# An antibody on the helical face of ribosomal protein uL29

Let us begin with the surface our antibody covers: a helical face where a tryptophan and a leucine lie among lysines, glutamates and an arginine. It belongs to large ribosomal subunit protein uL29 of Oenococcus oeni.

The target: MKASEIKGLSRDDLLKREKDAKEELFNLRFQQAAGQLENTARLSTVKKDIARIKTELWAQEIAAEKAKA

The starting Fv: VH: QVQLVESGGGVVRPGRSLRLSCAASGFTFSIFDMNWVRQAPGKGLEWVAYINYDGSEKYYRDSVKGRFTISRDDSKNTLYLQMNSLRTEDTAVYYCARNNHILIADDEQYGFMAVWGLGTTVTVSS VL: DIVMTQSPLSLSVTPGEPASISCRSSQSLLDINGNNLLDWYLQKPGHSPQLLIYLASNRDSGVPDRFSGSGSGTEYTLKISRVEAEDVGVYYCMQNYQTPSTFGQGTKLEIK

The predicted pose of the binder on its target:
Amino acid sequence: MKASEIKGLSRDDLLKREKDAKEELFNLRFQQAAGQLENTARLSTVKKDIARIKTELWAQEIAAEKAKA
Amino acid sequence: QVQLVESGGGVVRPGRSLRLSCAASGFTFSIFDMNWVRQAPGKGLEWVAYINYDGSEKYYRDSVKGRFTISRDDSKNTLYLQMNSLRTEDTAVYYCARNNHILIADDEQYGFMAVWGLGTTVTVSS
Amino acid sequence: DIVMTQSPLSLSVTPGEPASISCRSSQSLLDINGNNLLDWYLQKPGHSPQLLIYLASNRDSGVPDRFSGSGSGTEYTLKISRVEAEDVGVYYCMQNYQTPSTFGQGTKLEIK
């Protein structure tokens, strides 16, 4: 998921996408621990997606804080 | 306004327990990592504990492991520090602090303590 | 644990003159991506700590540009180009390279 795909999403959309990505990450980690993970590249991709979503959430929050100051 | 306010400090004897609270307001608490930092009287700053935004990662300084538990309740916008088996060396002002984050690699964040509370005083004496 | 050593421990500065504070770590704080994982804080008298600099050289929002950070590896410096009365307090460096995060012992800056 590219940064451009995340920019401009609402806070609620970002939170939902984060929740969905974290659920997928949990399932992938469970599969890995059970020795059943087939797509190891997906684990890395989902981690990167979570980091990018979190970064946008933080950026939006910090921008809102500055606007109130 | 972004604000952190600690409470729950007091004077207790060694071996007793206290629970500190840190009330957050003016920001979306549930997306930020949080810390406890303490400062003994006349001394410098000492990091105590960390909890990430969803509570899945917790870290402690060695001297408090097994005695202190950091936790958060996002429905109440509150960070907690449960302090058991208190010792005289735990005497300090306790601050909560919010990390801000930046991306330093494709999947790595760096956190730094950008917002600090007012502090609450814990005195452990016999 | 990474030991952080500050020098000097105390500074007395005439307003308008520069100040420089050093911080040395017992091991390198340079990560694999080329970042120096060190932050600077100021605690003014009677107040909570406040962030000044993160990642060795980045000023936090609202920090005056007379504050600058530099260094790499094991040696870091905070400089104030022209000290003002509001700069009085205790300055701390902190490494965030590994757990536990550790602070230097502090440098007290006073106005002469």
């Amino acid at each position: 998921m590219k940064a451009s795909e995340i920019k401009g999403l609402s806070r609620d959309d970002l939170l939902k996408r984060e929740k969905d990505a974290k659920e997928e990450l949990f399932n992938l980690r469970f599969q890995q621990a059970a020795g059943q993970l087939e797509n190891t590249a997906r684990l890395s991709t989902v981690k990167k997606d979570i980091a990018r979503i979190k970064t946008e959430l933080w950026a939006q929050e910090i921008a809102a804080e500055k606007a109130k100051a | 306004q972004v604000q952190l306010v600690e409470s729950g400090g007091g004077v207790v004897r060694p071996g007793r327990s206290l629970r500190l609270s840190c009330a957050a307001s003016g920001f979306t608490f549930s997306i930020f990592d949080m810390n406890w930092v303490r400062q003994a009287p006349g001394k410098g700053l000492e990091w105590v504990a960390y909890i990430n935004y969803d509570g899945s990662e917790k870290y402690y300084r060695d001297s408090v492991k097994g005695r202190f538990t950091i936790s958060r309740d996002d429905s109440k916008n509150t960070l907690y520090l449960q302090m058991n088996s208190l010792r005289t060396e735990d005497t300090a002002v306790y601050y909560c602090a919010r990390n801000n984050h930046i991306l330093i690699a494709d999947d790595e964040q760096y956190g730094f303590m950008a917002v600090w509370g007012l502090g609450t005083t814990v005195t452990v004496s016999s | 644990d990474i030991v952080m050593t500050q020098s000097p421990l105390s500074l007395s500065v005439t307003p308008g003159e520069p100040a420089s504070i050093s911080c040395r770590s017992s091991q390198s704080l340079l990560d694999i991506n080329g970042n120096n994982l060190l932050d600077w804080y100021l605690q003014k008298p009677g107040h909570s700590p406040q962030l000044l600099i993160y990642l060795a050289s980045n000023r936090d929002s609202g920090v005056p540009d007379r504050f600058s950070g530099s260094g790499s590896g094991t040696e870091y410096t905070l400089k104030i180009s022209r000290v003002e009365a509001e700069d009085v307090g205790v300055y701390y460096c902190m490494q965030n390279y590994q757990t536990p995060s550790t602070f230097g012992q502090g440098t007290k800056l006073e106005i002469k």

Every structure and effect we discuss is computed, not measured. HC and LC mark the antibody's heavy and light chains, each numbered sequentially; unmarked residues are the target's. Each variant is built on the best design so far, the reference.

## 1. HC Gln109→Phe

In CDR-H3, HC Gln109 hydrogen-bonds to Thr55 and the Ala51 backbone, and leans on Trp58. For predicted binding, the swap makes the antibody superior to the reference, so we keep it.

Phenylalanine gives up those bonds and lies against Ala51, Lys54 and Trp58, while HC Asp107 reaches Lys47. Broader packing presumably outweighs the lost bonds.

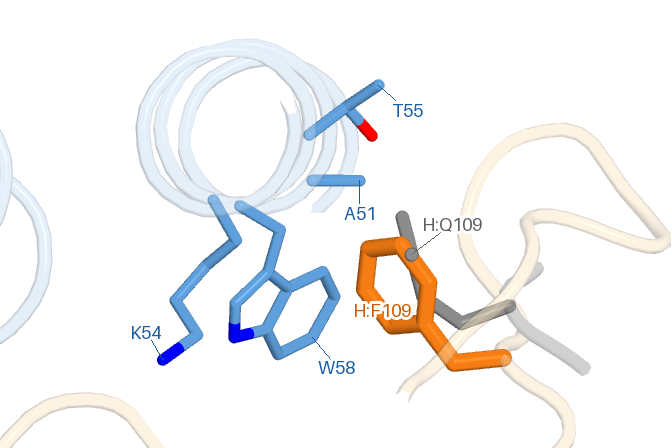
HC Gln109→Phe, old side chain gray and new orange, with target Ala51, Lys54, Thr55 and Trp58 in blue. In every panel, a dashed line is a polar contact in that particular model; the description keeps to bonds found in a majority of the models.

## 2. HC Ile31→Tyr + HC Asp54→Glu

HC Ile31, in CDR-H1, touches Leu57, Trp58 and Glu61; HC Asp54, in CDR-H2, forms a salt bridge with Lys22. This variant's modelled interface binds worse, and the reference stands.

Glutamate keeps the bridge. Tyrosine reaches Leu15 and hydrogen-bonds to Arg11, but stops packing against Trp58, and HC Thr28 loses its Arg11 bond. That may be a poor trade, though neither swap is isolated.

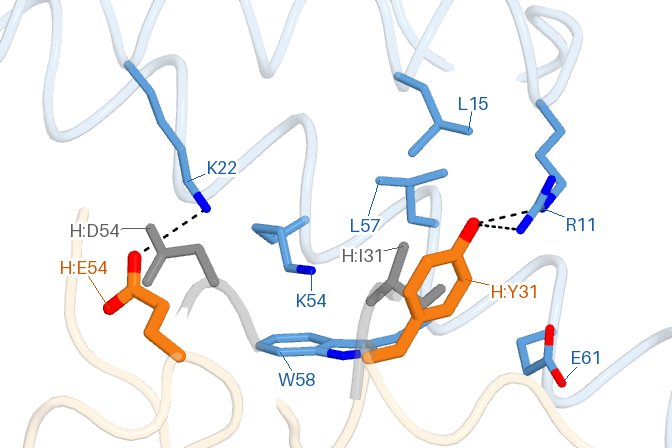
HC Ile31→Tyr + HC Asp54→Glu, with Arg11, Leu15, Lys22, Leu57 and Trp58.

## 3. HC His101→Asn + HC Phe109→Asn

Both CDR-H3 rings rest on Trp58, and HC Phe109 also meets Ala51 and Lys54. The pair is a predicted loss for binding.

The asparagines contact only Trp58. Although HC Phe32 picks up Ile62, two small amides probably cover this helix too thinly.

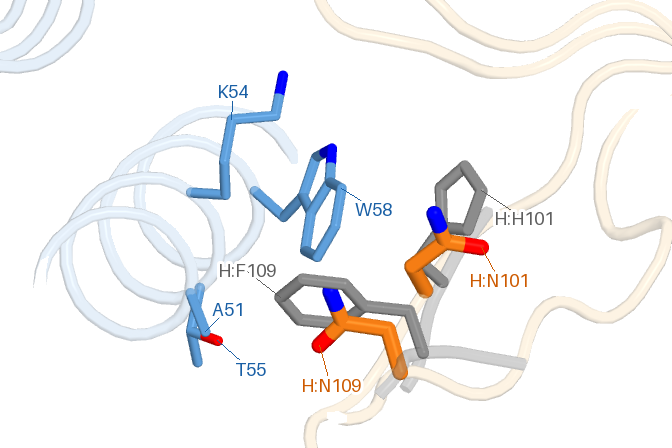
HC His101→Asn + HC Phe109→Asn, with Ala51, Lys54, Thr55 and Trp58.

## 4. HC Asp54→Glu + LC Ser61→Trp

HC Asp54 pairs with Lys22, while LC Ser61, in CDR-L2, just grazes Lys66. All told, this variant is predicted to bind more strongly, and both swaps go forward.

The salt bridge persists, and tryptophan settles against Lys66 and Ala69. Either the added surface or the longer acid could be helping.

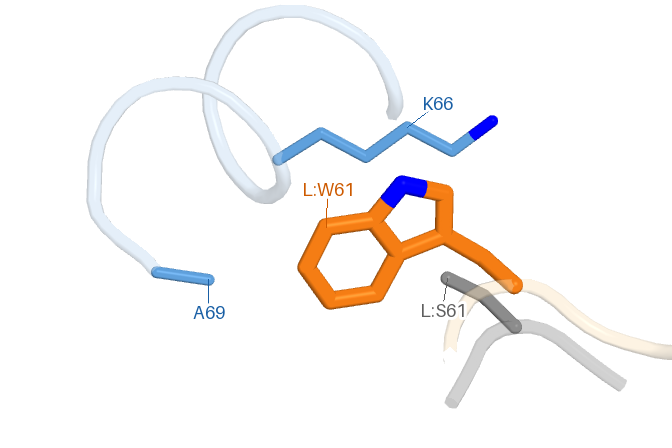
LC Ser61→Trp beside Lys66 and Ala69.

## 5. HC Thr28→His + HC Phe109→His

HC Thr28, in CDR-H1, hydrogen-bonds to Arg11 and Glu61; HC Phe109 covers Ala51, Lys54 and Trp58. With both histidines installed, the target is expected to find a tighter partner. This becomes our reference.

HC His28 packs against both partners, bonding only to Glu61. HC His109 keeps Ala51 and Trp58 and recovers the Thr55 hydrogen bond, while HC Asp107 gains contact with Lys48. Rings that both pack and bond may suit these sites, but we cannot divide the credit.

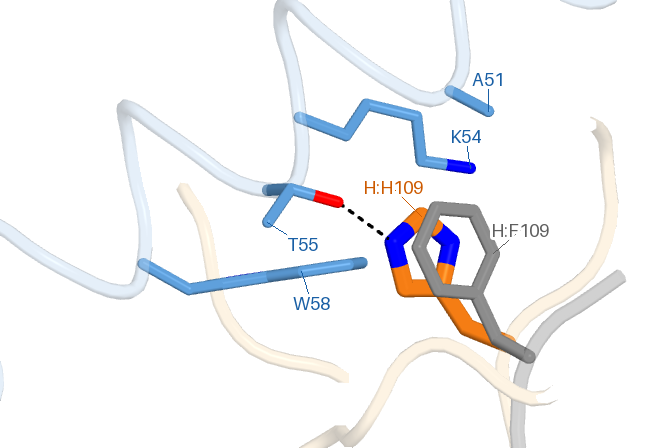
HC Phe109→His among Ala51, Lys54, Thr55 and Trp58.

## 6. HC Ser30→Val + HC Arg98→Lys

HC Ser30, in CDR-H1, brushes Arg11; HC Arg98, in CDR-H3, bridges to Glu65. By prediction, these swaps leave the antibody binding far less tightly.

Valine makes no lasting contact, yet lysine keeps the bridge, HC Phe27 meets Glu65 and HC His28 bonds to Arg11. The contacts do not explain so large a drop.

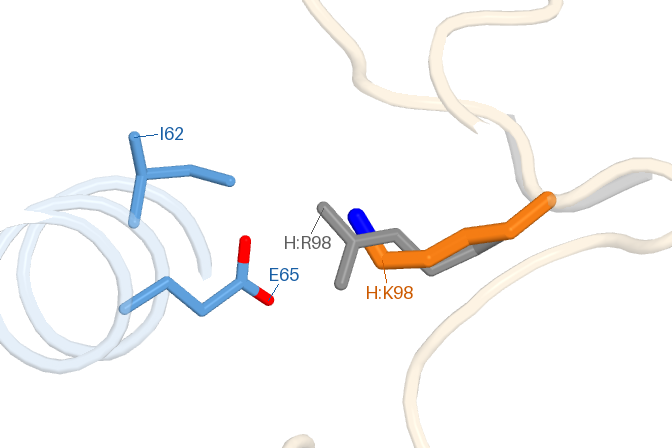
HC Arg98→Lys near Ile62 and Glu65.

## 7. HC Phe27→Arg + HC His28→Gln

In CDR-H1, HC Phe27 hardly reaches Glu61 and Glu65, while HC His28 holds Arg11 and Glu61. In computed binding, the variant is far inferior to the reference.

Arginine bridges to Glu61 and glutamine bonds to Arg11, but HC position 28 loses its hydrogen bonds to Glu61. Removing the phenylalanine may also unsettle the loop.

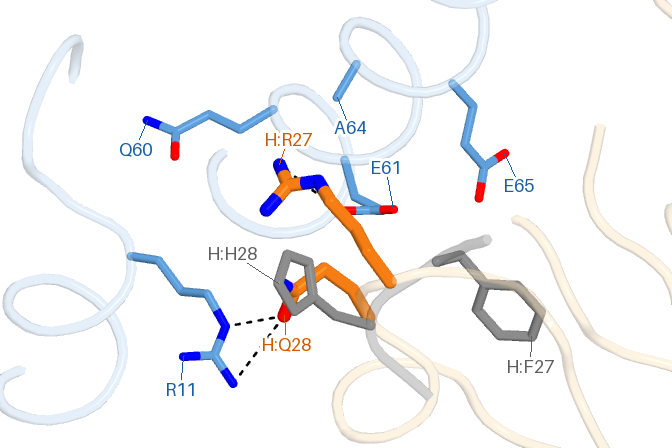
HC Phe27→Arg + HC His28→Gln, with Arg11, Glu61 and Glu65.

## 8. HC His101→Ile + LC Trp61→Asp

HC His101 sits against Trp58, and LC Trp61 against Lys66 and Ala69. Here the modelled interface binds much worse.

Isoleucine still meets Trp58; aspartate exchanges packing for a Lys66 salt bridge. Perhaps the branched side chain fits poorly, or the acid pays too much to shed water.

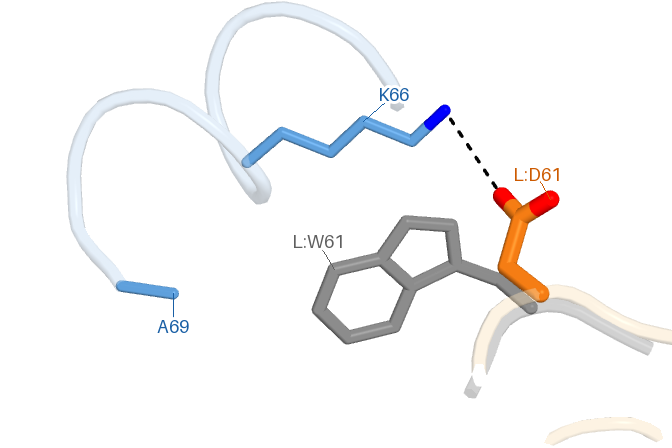
LC Trp61→Asp beside Lys66 and Ala69.

## 9. HC Tyr53→Asp + HC His109→Asn

HC Tyr53, in CDR-H2, hydrogen-bonds to Glu18 and Lys22 and touches Lys54; HC His109 meets Ala51, Thr55 and Trp58. Together the swaps are a computed loss for binding.

Aspartate bridges to Lys54 but sits near the like-charged Glu18. Asparagine retains Thr55 and Trp58, leaving Ala51 to HC Leu103. Repulsion and lost ring packing are both plausible costs.

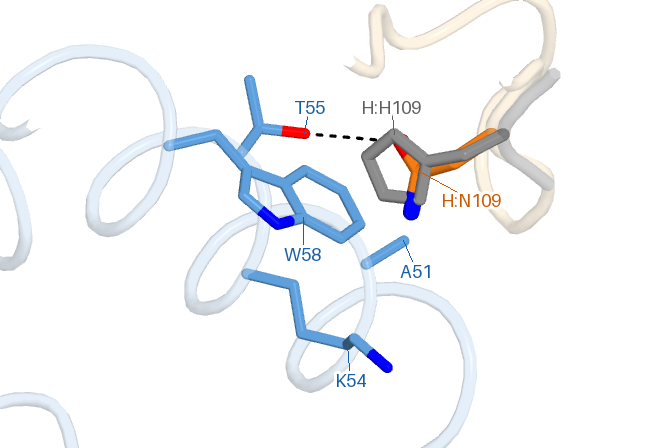
HC His109→Asn among Ala51, Lys54, Thr55 and Trp58.

## 10. LC Trp61→Ser

Now LC Trp61, lying against Lys66 and Ala69, returns to serine. Overall, predicted binding is about the same, and the reference keeps its tryptophan.

Serine only skims Lys66, so that packing seems dispensable. This hints that HC Asp54→Glu mattered in variant 4, although the background has since changed.

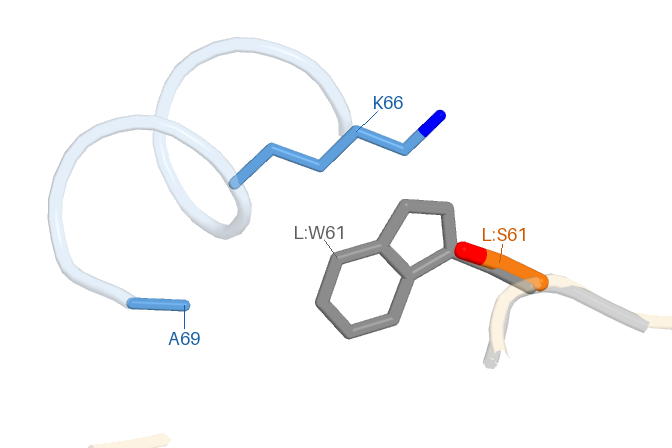
LC Trp61→Ser beside Lys66 and Ala69.

## 11. HC His101→Phe + HC Glu108→Trp

Back in CDR-H3, HC His101 contacts Trp58 and HC Glu108 scarcely meets Ala51. Make these swaps, and the target is expected to find a looser partner.

Phenylalanine stays on Trp58, and the new tryptophan finds no stable contact. That leaves the cause unclear.

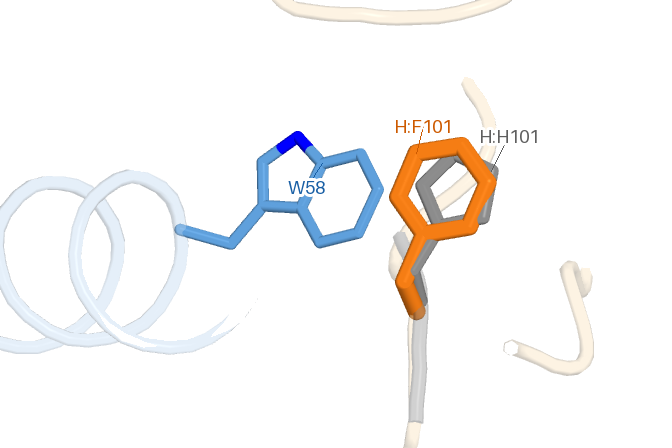
HC His101→Phe next to Trp58.

## 12. HC His28→Lys

HC His28 rests against Arg11 and Glu61, bonding to the latter through side chain and backbone. The swap is predicted to leave the antibody binding less tightly.

Lysine keeps the packing and backbone bond, but loses the side-chain bond and brings positive charge near Arg11. Both changes probably hurt.

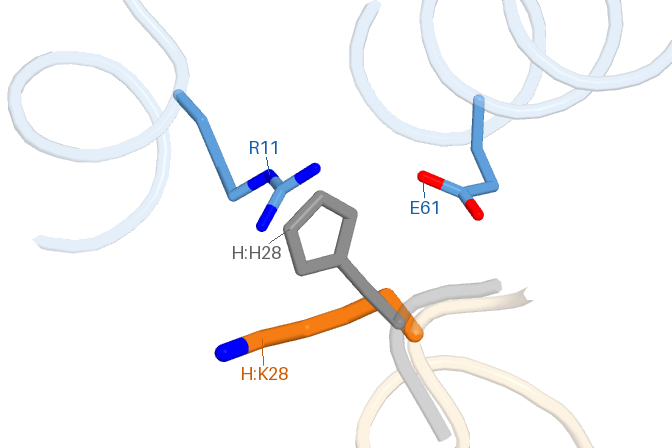
HC His28→Lys with Arg11 and Glu61.

## 13. HC Gly26→Tyr

HC Gly26, in CDR-H1, makes only glancing contact with Lys68. For predicted binding, the variant is on par with the reference, which stays.

Tyrosine finds no steady partner, so its bulk apparently goes unused.

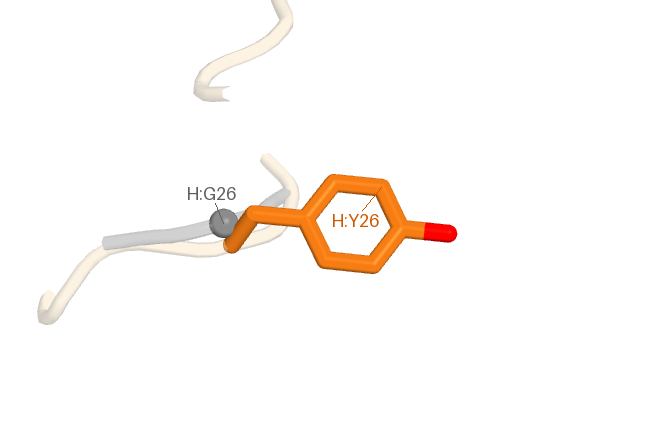
HC Gly26→Tyr, with no target residue near enough to draw.

## 14. HC Tyr53→Arg + HC His101→Asp

HC Tyr53 engages Glu18, Lys22 and Lys54; HC His101 adjoins Trp58. The modelled interface binds about equally well, and we keep neither swap.

Arginine bridges to Glu18 but approaches both lysines, so attraction and repulsion may cancel. Aspartate still touches Trp58, suggesting a ring is not essential there, and HC His109 gains Lys54.

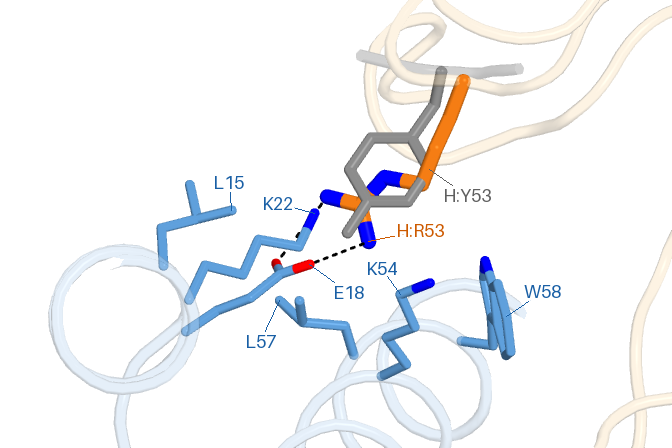
HC Tyr53→Arg with Glu18, Lys22, Lys54 and Trp58.

## 15. HC His28→Gln + HC Asp107→Leu

HC His28 holds Arg11 and Glu61; HC Asp107, in CDR-H3, lies along Lys47 and Lys48. All told, this variant is computed to bind far more weakly.

Glutamine bonds to Arg11 but holds Glu61 only through the backbone, and leucine loses Lys47. HC Glu54 gains a bridge to Lys54. The looser hold on Glu61 and the missing acid beside the lysines could both contribute.

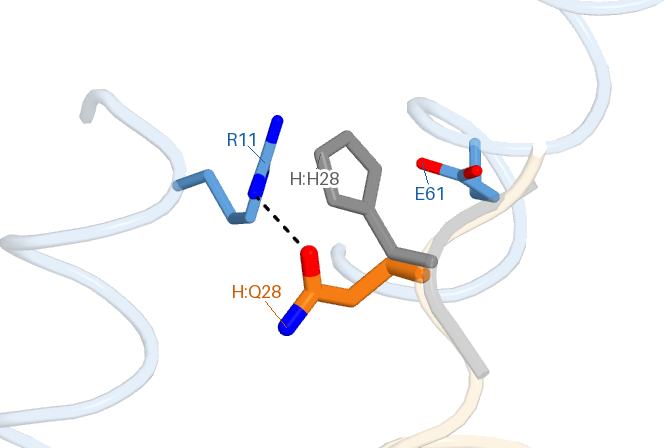
HC His28→Gln with Arg11 and Glu61.

## 16. HC Phe27→Trp + HC Ser30→Asp

HC Phe27 skirts Glu61 and Glu65, and HC Ser30 grazes Arg11. The pair is predicted to be roughly binding-neutral, so the reference stands.

Tryptophan remains peripheral, aspartate bridges to Arg11, and HC Gly26 gains a backbone hydrogen bond to Lys68. Water may compete for such contacts at the rim.

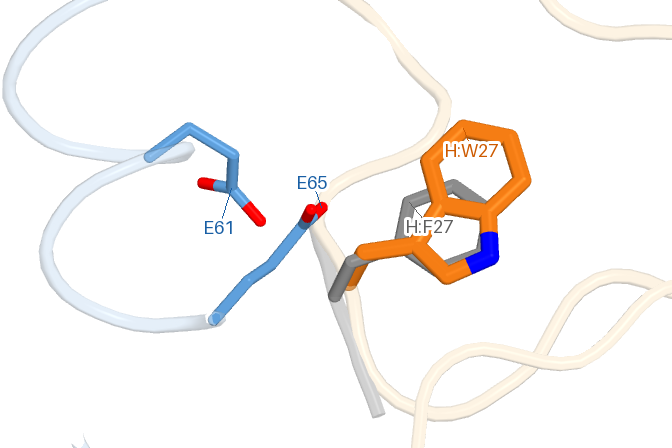
HC Phe27→Trp near Glu61 and Glu65.

## What this target wants

Our best design is variant 5: VH: QVQLVESGGGVVRPGRSLRLSCAASGFHFSIFDMNWVRQAPGKGLEWVAYINYEGSEKYYRDSVKGRFTISRDDSKNTLYLQMNSLRTEDTAVYYCARNNHILIADDEHYGFMAVWGLGTTVTVSS VL: DIVMTQSPLSLSVTPGEPASISCRSSQSLLDINGNNLLDWYLQKPGHSPQLLIYLASNRDWGVPDRFSGSGSGTEYTLKISRVEAEDVGVYYCMQNYQTPSTFGQGTKLEIK

It carries HC Thr28→His + HC Asp54→Glu + HC Gln109→His + LC Ser61→Trp. It is predicted to bind far better than the start, with moderate confidence in the modelled interface.

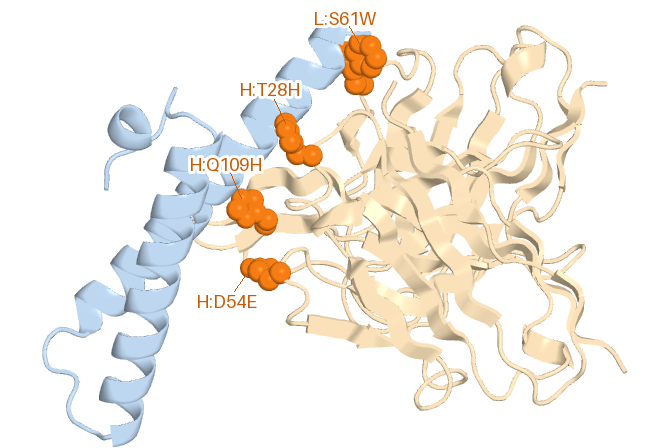
The final complex, target pale blue and antibody pale orange, with side chains changed from the start as orange spheres.

So what do the predictions favor? Surround Trp58 with HC Ile31, HC Phe32, HC His101 and a ring at HC position 109, where histidine also bonds to Thr55. Offer Arg11 and Glu61 a histidine at HC position 28. Answer Lys22, Lys47 and Lys48 with the acids HC Glu54, HC Asp106 and HC Asp107, keep HC Arg98 opposite Glu65, and let HC Tyr53 span Glu18 and Lys22.

The predictions disfavor lysine at HC position 28. Less certainly, because these swaps come in pairs, they disfavor glutamine there, asparagine at HC position 109, lysine at HC position 98 and an acid facing Glu18. Extra bulk at the rim seems to buy little, and a new salt bridge is no guarantee of better predicted binding.